# Reading a Binding Surface: A Minibinder on an F5/8 Type C Domain

The target is the F5/8 type C domain-containing protein from *Brachionus calyciflorus*, possibly one domain of it.

Target sequence: MSDTPLAELDAIVSIAISNDENHPASNVIDGKDTTMWMTTGLLPQSLTISFPKVVEIKQILITSCKVRNLIIERSIKSHPTDFETCAEKSYKDENKKLQVGQYDLGKGVEARHLKFIISEAYDSFIAVQHIKCVFAKGSR

Starting minibinder sequence: GRRTPFELVAEFLGSPEYQASKREVFAIGTPEQIQRFVNALRDAASSMGPDESPAEYLERLDDVRIRERDEIRAEQ

Computed backbone of the complex, before any changes:
């Protein structure tokens, strides 16, 4: 379940601060190990993933590089507004290695939209390879 | 197997050559020059060619680093 790319589940990246044709934030949901969202160190950096309907999420998995602090917010509104913080993680600098962030959301968090905010970084570059979700049974 | 561009970027960003160039560019560069340096590396790193080896990818990133740093030096 967590290995299915979010793009195959009809999720989209609806908003991203560093999103253009050369650096598409949608790379984080395409399931390709050869793509990534690379952004400058102008903080905060964020992207929003939107689902076609409200889903219930039990876990979020993120692979990244040079992230120091990442905040996850959720919204159940039809538009990506009224976000509430649901998780936050501080990372070690893994120096030359990728970071794996695991966000356990307990019984589950409802979301139509997930906003990922990189609030602190270890370098002038930040890269995110994958964002994956584990959904509650019957959700999506 | 073949290392991914993501793993190679992590290696590049941790290299002493990149860190030294970054320190210099941030010390001497205007905000525009710093942004240009960062954007050129971001553009180069964002994808790896289908026939590009890990060594070729890292060499290409290194070439961009040197070129952009040297241009900023010359503009002083």

The structures are computed models, and whether each change strengthens or weakens binding is likewise a computed prediction that no experiment has confirmed.

## 1. F26M/N39L

This step pairs F26M on helix 2 with N39L on helix 3, and the double variant is predicted to bind about as tightly as the parent sequence, which stays in place. The binder's Phe26 rests against target Ser124, while Met26 only grazes it. Residue 39 sits at the edge, near target Thr40, before and after. Arg42 of the binder also loses a hydrogen bond to the backbone of target Met38. Small, polar Ser124 probably offers little to a large nonpolar side chain, so trimming it costs little.

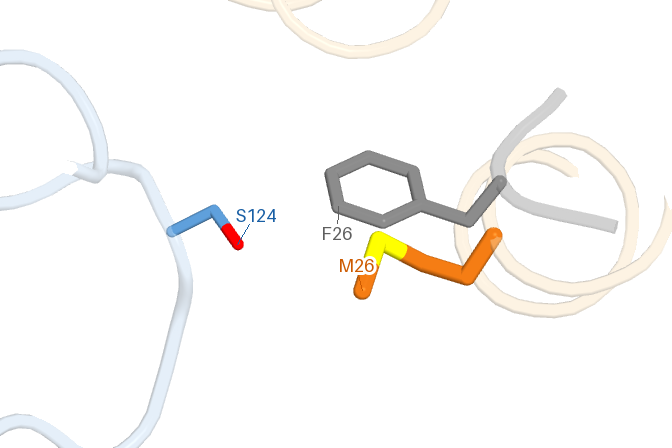
F26M beside Ser124, with the old side chain in gray, the new one in orange and the target residue in blue. Each close-up shows one of several predicted models, with close polar atoms joined by dashes; the text follows the consensus of the predictions, so the two can differ.

## 2. A10V/E11F

Two neighbors on helix 1 change here, A10V and E11F, with no clear change in predicted binding, so the parent sequence is kept. Ala10 lies against target Lys96 and Lys97, and Val10 extends that contact to Cys65 and Leu98. Glu11 grazes Lys96, whereas Phe11 finds no steady partner. The binder's Arg42 again loses its hydrogen bond to the Met38 backbone. The valine's extra nonpolar contact may be offset by these losses, but the pair cannot separate the effects.

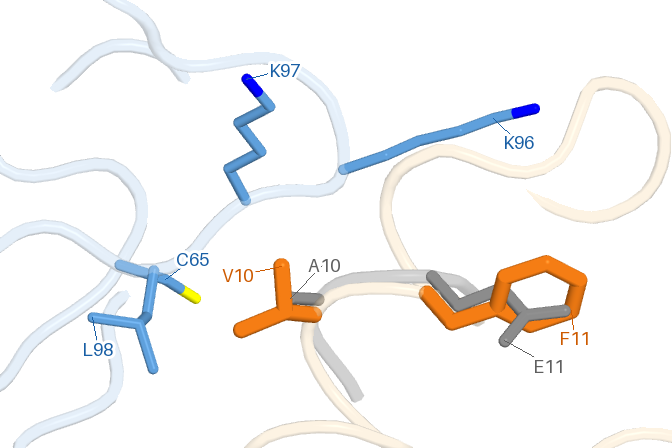
A10V and E11F near Cys65, Lys96, Lys97 and Leu98 of the target.

## 3. F26L

Tested alone, the swap F26L is predicted to leave binding much as it was, and the parent sequence carries on. Leu26 merely skims target Ser124, where Phe26 makes fuller contact. As with methionine in the first step, the likely reading is that this polar spot gains little from a bulky nonpolar group.

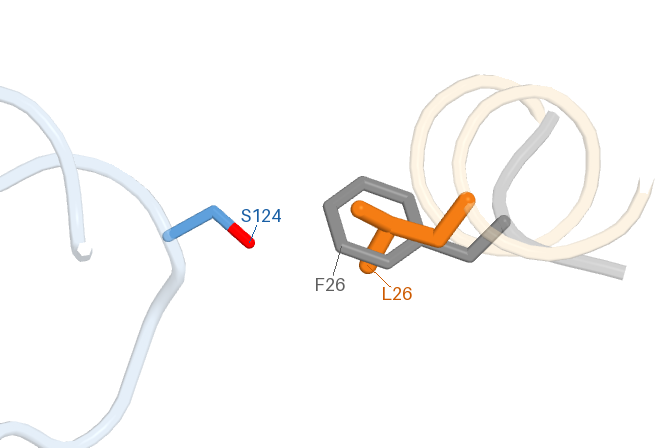
F26L on helix 2, facing Ser124 of the target.

## 4. L13N/G14H/N39Y

L13N and G14H, near the end of helix 1, join N39Y on helix 3; the triple variant is predicted to bind more weakly and is set aside. In the parent sequence, Leu13 packs against target Lys66 and Phe125, Gly14 lightly touches Asn95 and Lys96, and Asn39 brushes Thr40. The variant's own contacts cannot be modelled dependably. Polar Asn13 is probably a poor partner for aromatic Phe125, though the other two swaps may share the blame.

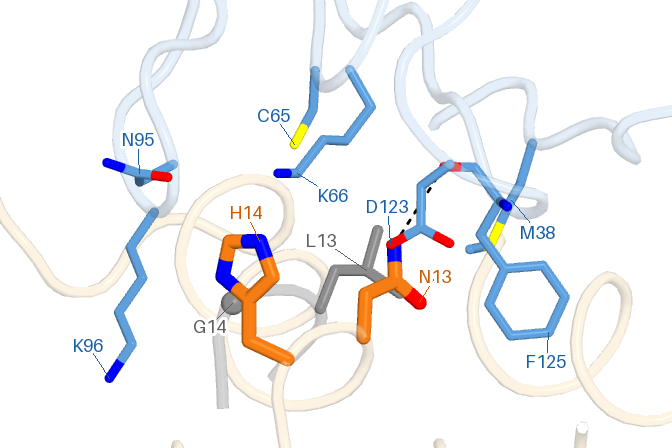
L13N and G14H, with target residues including Lys66, Asn95, Lys96 and Phe125.

## 5. P5M/L13W/Q35Y

With P5M and L13W on helix 1 and Q35Y on helix 3, the design is predicted to bind more weakly than the parent sequence, which is retained. Before the swaps, Pro5 sits on target Thr34, Leu13 on Lys66 and Phe125, and Gln35 lightly against Thr40 and Leu42. No reliable picture of the new contacts is available. All three side chains grow, so crowding is a possible cause, but no single swap can be singled out.

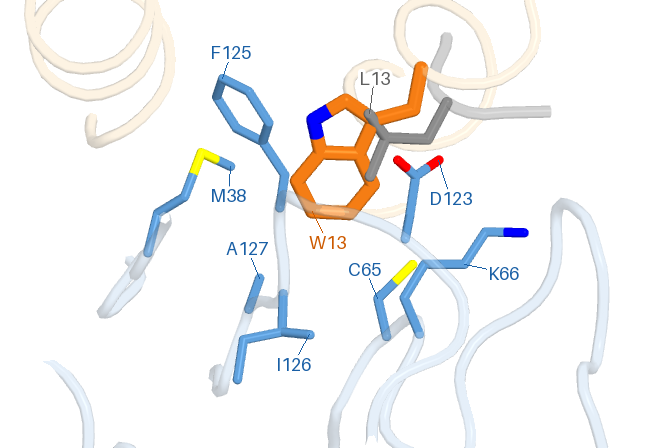
L13W among target residues including Lys66, Asp123 and Phe125.

## 6. P5Q

The single swap P5Q, at the start of helix 1, is predicted to make little difference to binding, and the parent sequence stands. Pro5 packs on target Thr34; Gln5 instead hydrogen-bonds to His23 and lies against Met36. Elsewhere, the binder's Lys22 gains a hydrogen bond to the Tyr122 backbone, but Val38 and Leu41 both lose their packing on Phe125, and Phe6 loses Val128. New polar contacts and lost nonpolar ones may roughly cancel.

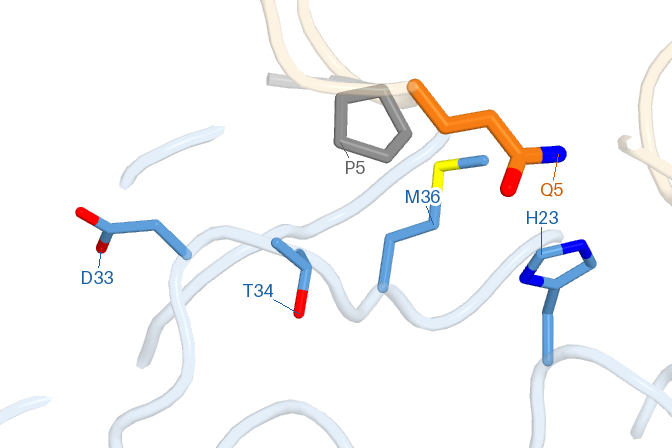
P5Q near His23, Asp33, Thr34 and Met36 of the target.

## 7. A10I/L13F/R42N

A10I and L13F on helix 1 combine with R42N on helix 3, and together they are predicted to weaken binding, so the parent sequence remains. Ala10 starts on target Lys96 and Lys97, and Leu13 on Lys66 and Phe125. Arg42 spans His23, Met38, Thr39, Thr40 and Phe125, with a hydrogen bond to the Met38 backbone. The new contacts are not reliably modelled. Asn42 is shorter and uncharged, so it probably cannot replace all of that, but the trio leaves its share unknown.

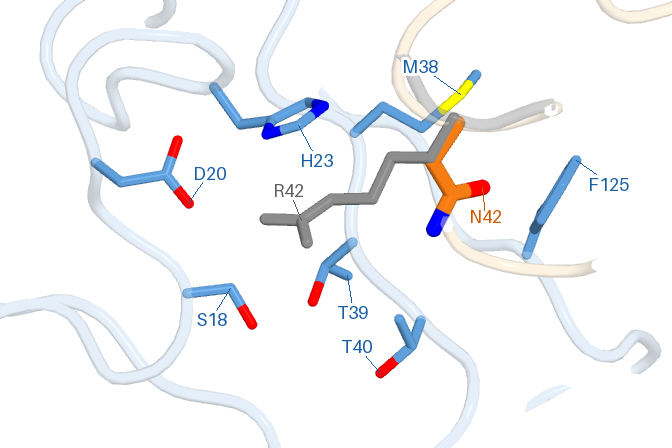
R42N laid onto the earlier design's pose, near target residues including His23, Met38, Thr40 and Phe125.

## 8. F6I

F6I, a lone swap on helix 1, is predicted to bind far more tightly, and the variant becomes the parent sequence. Phe6 touches target Met36, Thr63, Ser64, Cys65, Leu98, Ala127, Val128 and Gln129. Ile6 keeps all of these except Thr63 and Cys65, while the binder's Arg42 loses its hydrogen bond to the Met38 backbone. A tally of contacts therefore does not explain the gain; the smaller, aliphatic side chain may simply suit this largely nonpolar patch better.

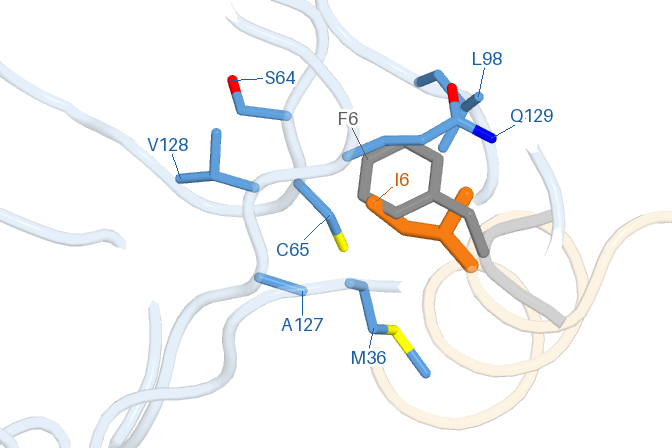
F6I against Met36, Ser64, Cys65, Leu98, Ala127, Val128 and Gln129 of the target.

## 9. E7Y/L13F

On helix 1, E7Y and L13F together are predicted to weaken binding greatly, and the parent sequence with Ile6 is kept. Glu7 packs on target Leu98, but Tyr7 has no steady contact. Phe13 stays on Phe125 and gives up Lys66. Nearby, Pro5 loses Thr34, and Ile6 loses Ser64 and Val128; a new hydrogen bond from the Ser46 backbone to His23 does not make up for this. The two bulky aromatic rings may disturb the helix's packing, though which matters more is unclear.

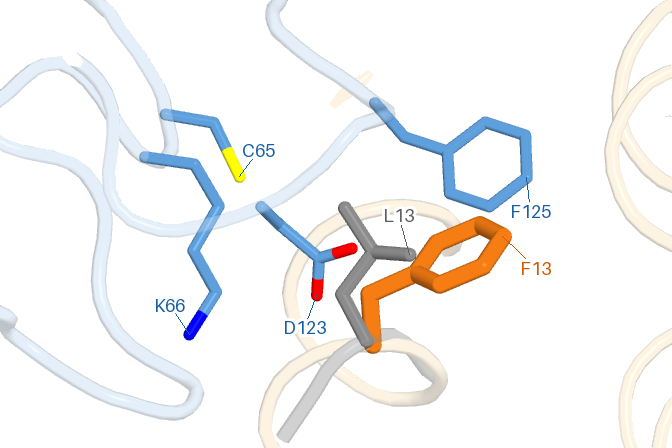
L13F close to Cys65, Lys66, Asp123 and Phe125 of the target.

## 10. D43S

Swapping Asp43 on helix 3 for serine, D43S, is predicted to have no real effect, so the parent sequence is unchanged. Asp43 only grazes target His23 here, and Ser43 has no steady contact. The binder's Arg42 leaves His23 but regains a hydrogen bond to the Met38 backbone, and the Ser46 backbone now hydrogen-bonds to His23. Losing so slight a contact probably costs little.

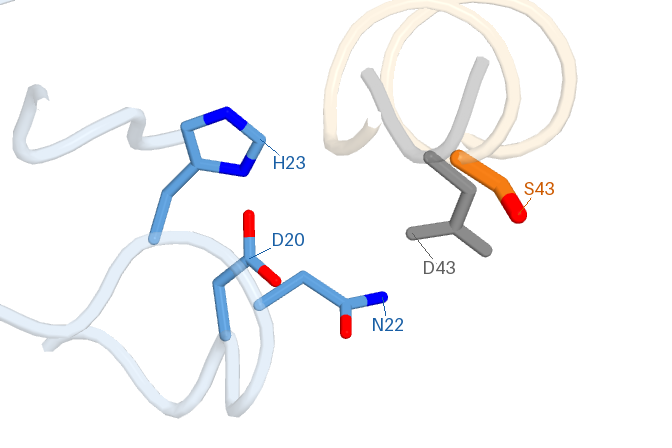
D43S near Asp20, Asn22 and His23 of the target.

## 11. E7V/S15Q/S46Q

E7V on helix 1, S15Q in the following loop and S46Q on helix 3 are together predicted to bind far more weakly, leaving the parent sequence in place. Glu7 packs on target Leu98, Ser15 grazes Lys96 and Ser46 rests on His23. The altered interface has no trustworthy model, so the contacts cannot explain the large loss or assign it to one swap.

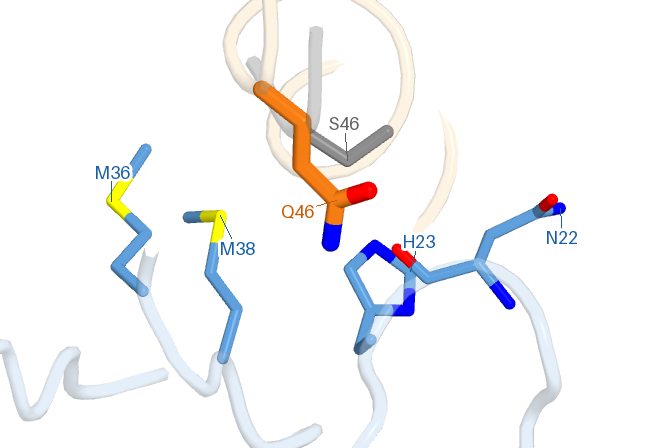
S46Q laid onto the earlier design's pose, near Asn22, His23, Met36 and Met38 of the target.

## 12. E11W

The single swap E11W on helix 1 is predicted to bind about equally well, and the parent sequence does not change. Glu11 barely meets target Lys96, while Trp11 packs firmly on it, and the binder's Arg42 gains a hydrogen bond to the Met38 backbone. The larger contact may be balanced by the loss of a negative charge near the positive lysine.

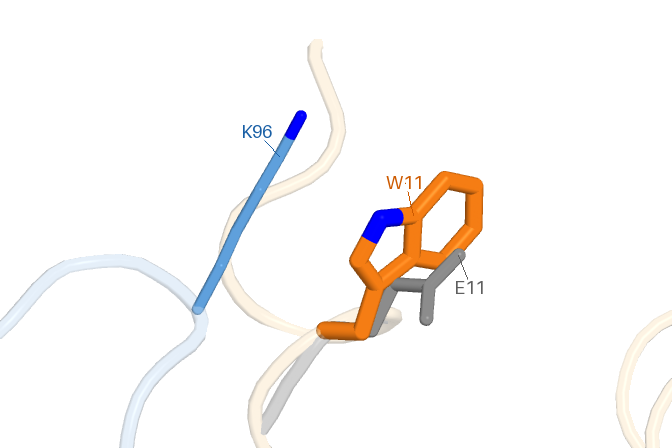
E11W beside Lys96 of the target.

## 13. L13M/K22R/S46G

One swap on each helix, L13M, K22R and S46G, gives a variant predicted to bind more tightly, and it becomes the parent sequence. Met13 keeps Leu13's contacts with target Lys66 and Phe125 and adds Asp123. Arg22 preserves the packing and salt bridge that Lys22 makes with Asp123, and adds a hydrogen bond to Ser124. Gly46 replaces Ser46's packing on His23 with a backbone hydrogen bond. Some contacts vanish, including Gln19's hydrogen bond to Asp123. Arginine's extra hydrogen-bonding capacity may help, but the credit belongs to the trio.

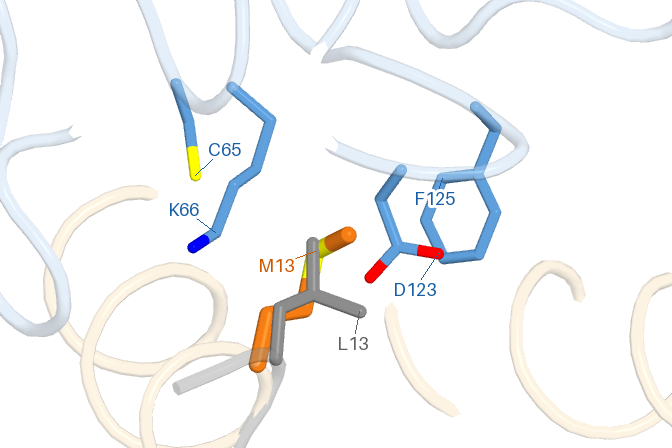
L13M near Cys65, Lys66, Asp123 and Phe125 of the target.

## 14. I6V/E7Q/L41I

I6V and E7Q on helix 1, with L41I on helix 3, are predicted to leave binding essentially level, so the parent sequence is retained. Val6 holds target Met36, Leu98 and Gln129 but drops Cys65, Ala127 and Val128. Gln7 exchanges packing on Leu98 for a hydrogen bond to the Lys96 backbone, and Ile41 gains Phe125, which Leu41 does not steadily reach. The smaller valine's lost contacts may be offset by gains elsewhere.

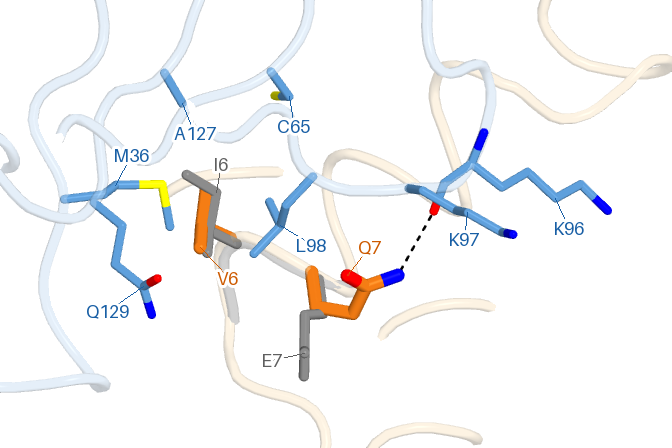
I6V and E7Q, with target residues including Met36, Lys96, Leu98 and Gln129.

## 15. P5R/E11L/L41K

P5R and E11L on helix 1, together with L41K on helix 3, are predicted to weaken binding greatly, and the parent sequence is kept. Pro5 packs on target Thr34; Arg5 only skims Asp33, Thr34 and Met36. Leu11 packs on Lys96, which Glu11 merely grazes. Lys41, replacing a leucine without steady contact, forms a salt bridge with Asp123, hydrogen-bonds to Ser124 and packs on Phe125, while Arg22 loses its own hydrogen bond to Ser124. The two positive side chains may compete there, but the contacts do not account for so large a loss.

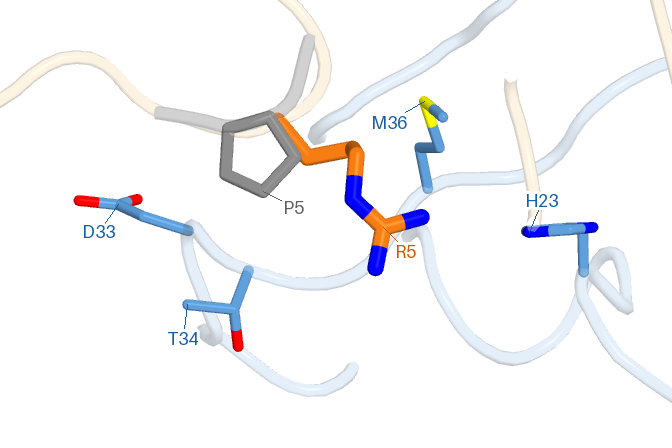
P5R near His23, Asp33, Thr34 and Met36 of the target.

## 16. I6T/R22K

I6T on helix 1 and R22K on helix 2 are jointly predicted to bind more weakly, so the parent sequence stays. Thr6 keeps only target Leu98 and Gln129 from Ile6's wider set of contacts. Lys22 retains the packing and salt bridge with Asp123 but lacks arginine's hydrogen bond to Ser124. Threonine's polar hydroxyl probably suits the nonpolar patch less well, although the lysine may contribute to the loss.

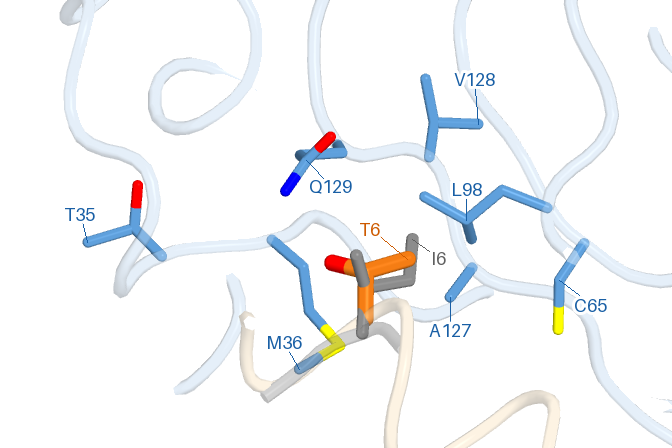
I6T near target residues including Met36, Cys65, Leu98, Val128 and Gln129.

## 17. T4P/M48R

Two loop swaps, T4P before helix 1 and M48R after helix 3, are predicted to strengthen binding, and the variant becomes the parent sequence. Pro4 packs on target Asp33 just as Thr4 does, and neither Met48 nor Arg48 has a steady contact. The contacts leave the gain unexplained, and the two swaps are not separated.

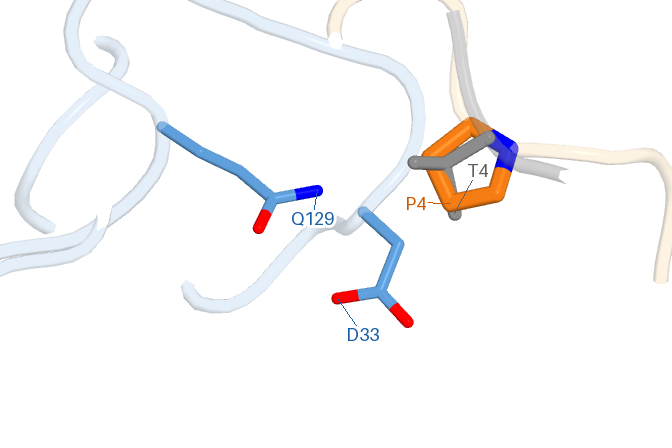
T4P near Asp33 and Gln129 of the target.

## 18. R42W

R42W, alone on helix 3, is predicted to bind far more weakly, and the parent sequence is kept. Trp42 still packs on target Asp20, Met38, Thr39, Thr40 and Phe125 and hydrogen-bonds to the Thr39 backbone. It loses Arg42's salt bridge with Asp20 and hydrogen bond to the Met38 backbone. Since the packing survives, the missing positive charge is a likely cause.

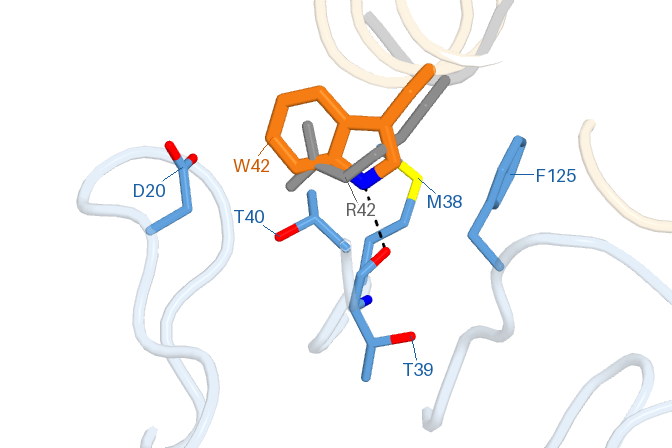
R42W near Asp20, Met38, Thr39, Thr40 and Phe125 of the target.

## 19. A10Q

The helix 1 swap A10Q is predicted to weaken binding, so the parent sequence stands. Ala10 lightly touches target Cys65, Asn95, Lys96, Lys97 and Leu98. Gln10 packs on Cys65, Lys97 and Leu98 and hydrogen-bonds to the backbones of Glu94 and Asn95. These added contacts do not explain the loss; placing a longer, polar side chain beside nonpolar neighbors may carry a cost they do not show.

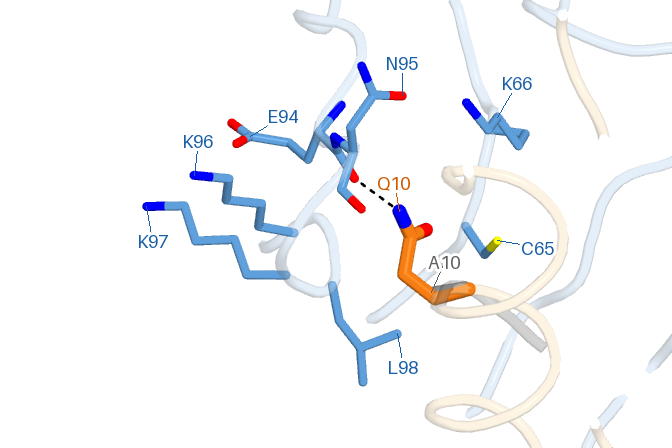
A10Q near target residues including Cys65, Glu94, Asn95, Lys97 and Leu98.

## The resulting design

The best design overall carries T4P, F6I, L13M, K22R, S46G and M48R, and is predicted to bind far more tightly than the starting sequence.

Final minibinder sequence: GRRPPIELVAEFMGSPEYQASRREVFAIGTPEQIQRFVNALRDAAGSRGPDESPAEYLERLDDVRIRERDEIRAEQ

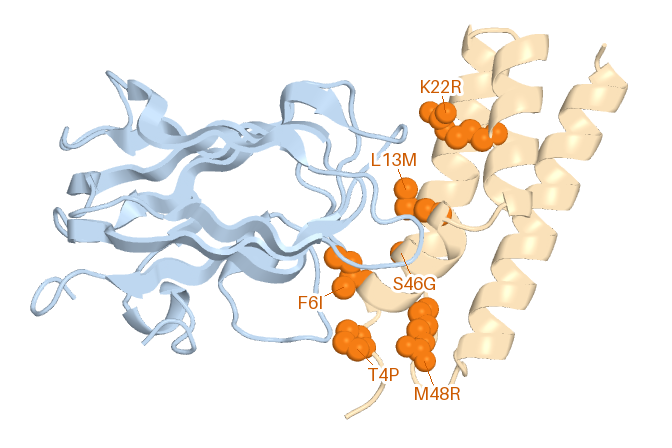
The whole final complex, with the target in pale blue, the binder in pale orange and the side chains that differ from the start as orange spheres.

## What this target wants from a binder

The predictions favor a medium-sized aliphatic side chain at position 6, against the patch around Met36, Leu98 and Val128. Isoleucine clearly beats phenylalanine there; valine appears only in a neutral trio and threonine only in a weaker pair.

Position 42 favors arginine, which combines packing with a positive charge near Asp20. Tryptophan keeps the packing yet is predicted to fare far worse. Position 22 also favors a positive charge, facing Asp123, with arginine perhaps better than lysine.

At position 13, a flexible nonpolar side chain seems best beside Lys66 and Phe125. Methionine belongs to a successful trio, while asparagine, tryptophan and phenylalanine occur only in weaker combinations. Position 10 favors staying small and nonpolar: glutamine alone weakens predicted binding. At position 7, glutamate is the safe choice, glutamine seems tolerable, and tyrosine and valine appear only in much weaker combinations.

Positions 11, 26 and 43 tolerate the single swaps tried, so they offer little leverage. Position 5 accepts glutamine in place of proline, while arginine there is doubtful. Glycine at 46, and the pair Pro4 and Arg48, come with predicted gains whose individual shares remain unknown.

Above all, the predictions advise against judging a swap by its number of contacts: the type and size of side chain seem to matter more.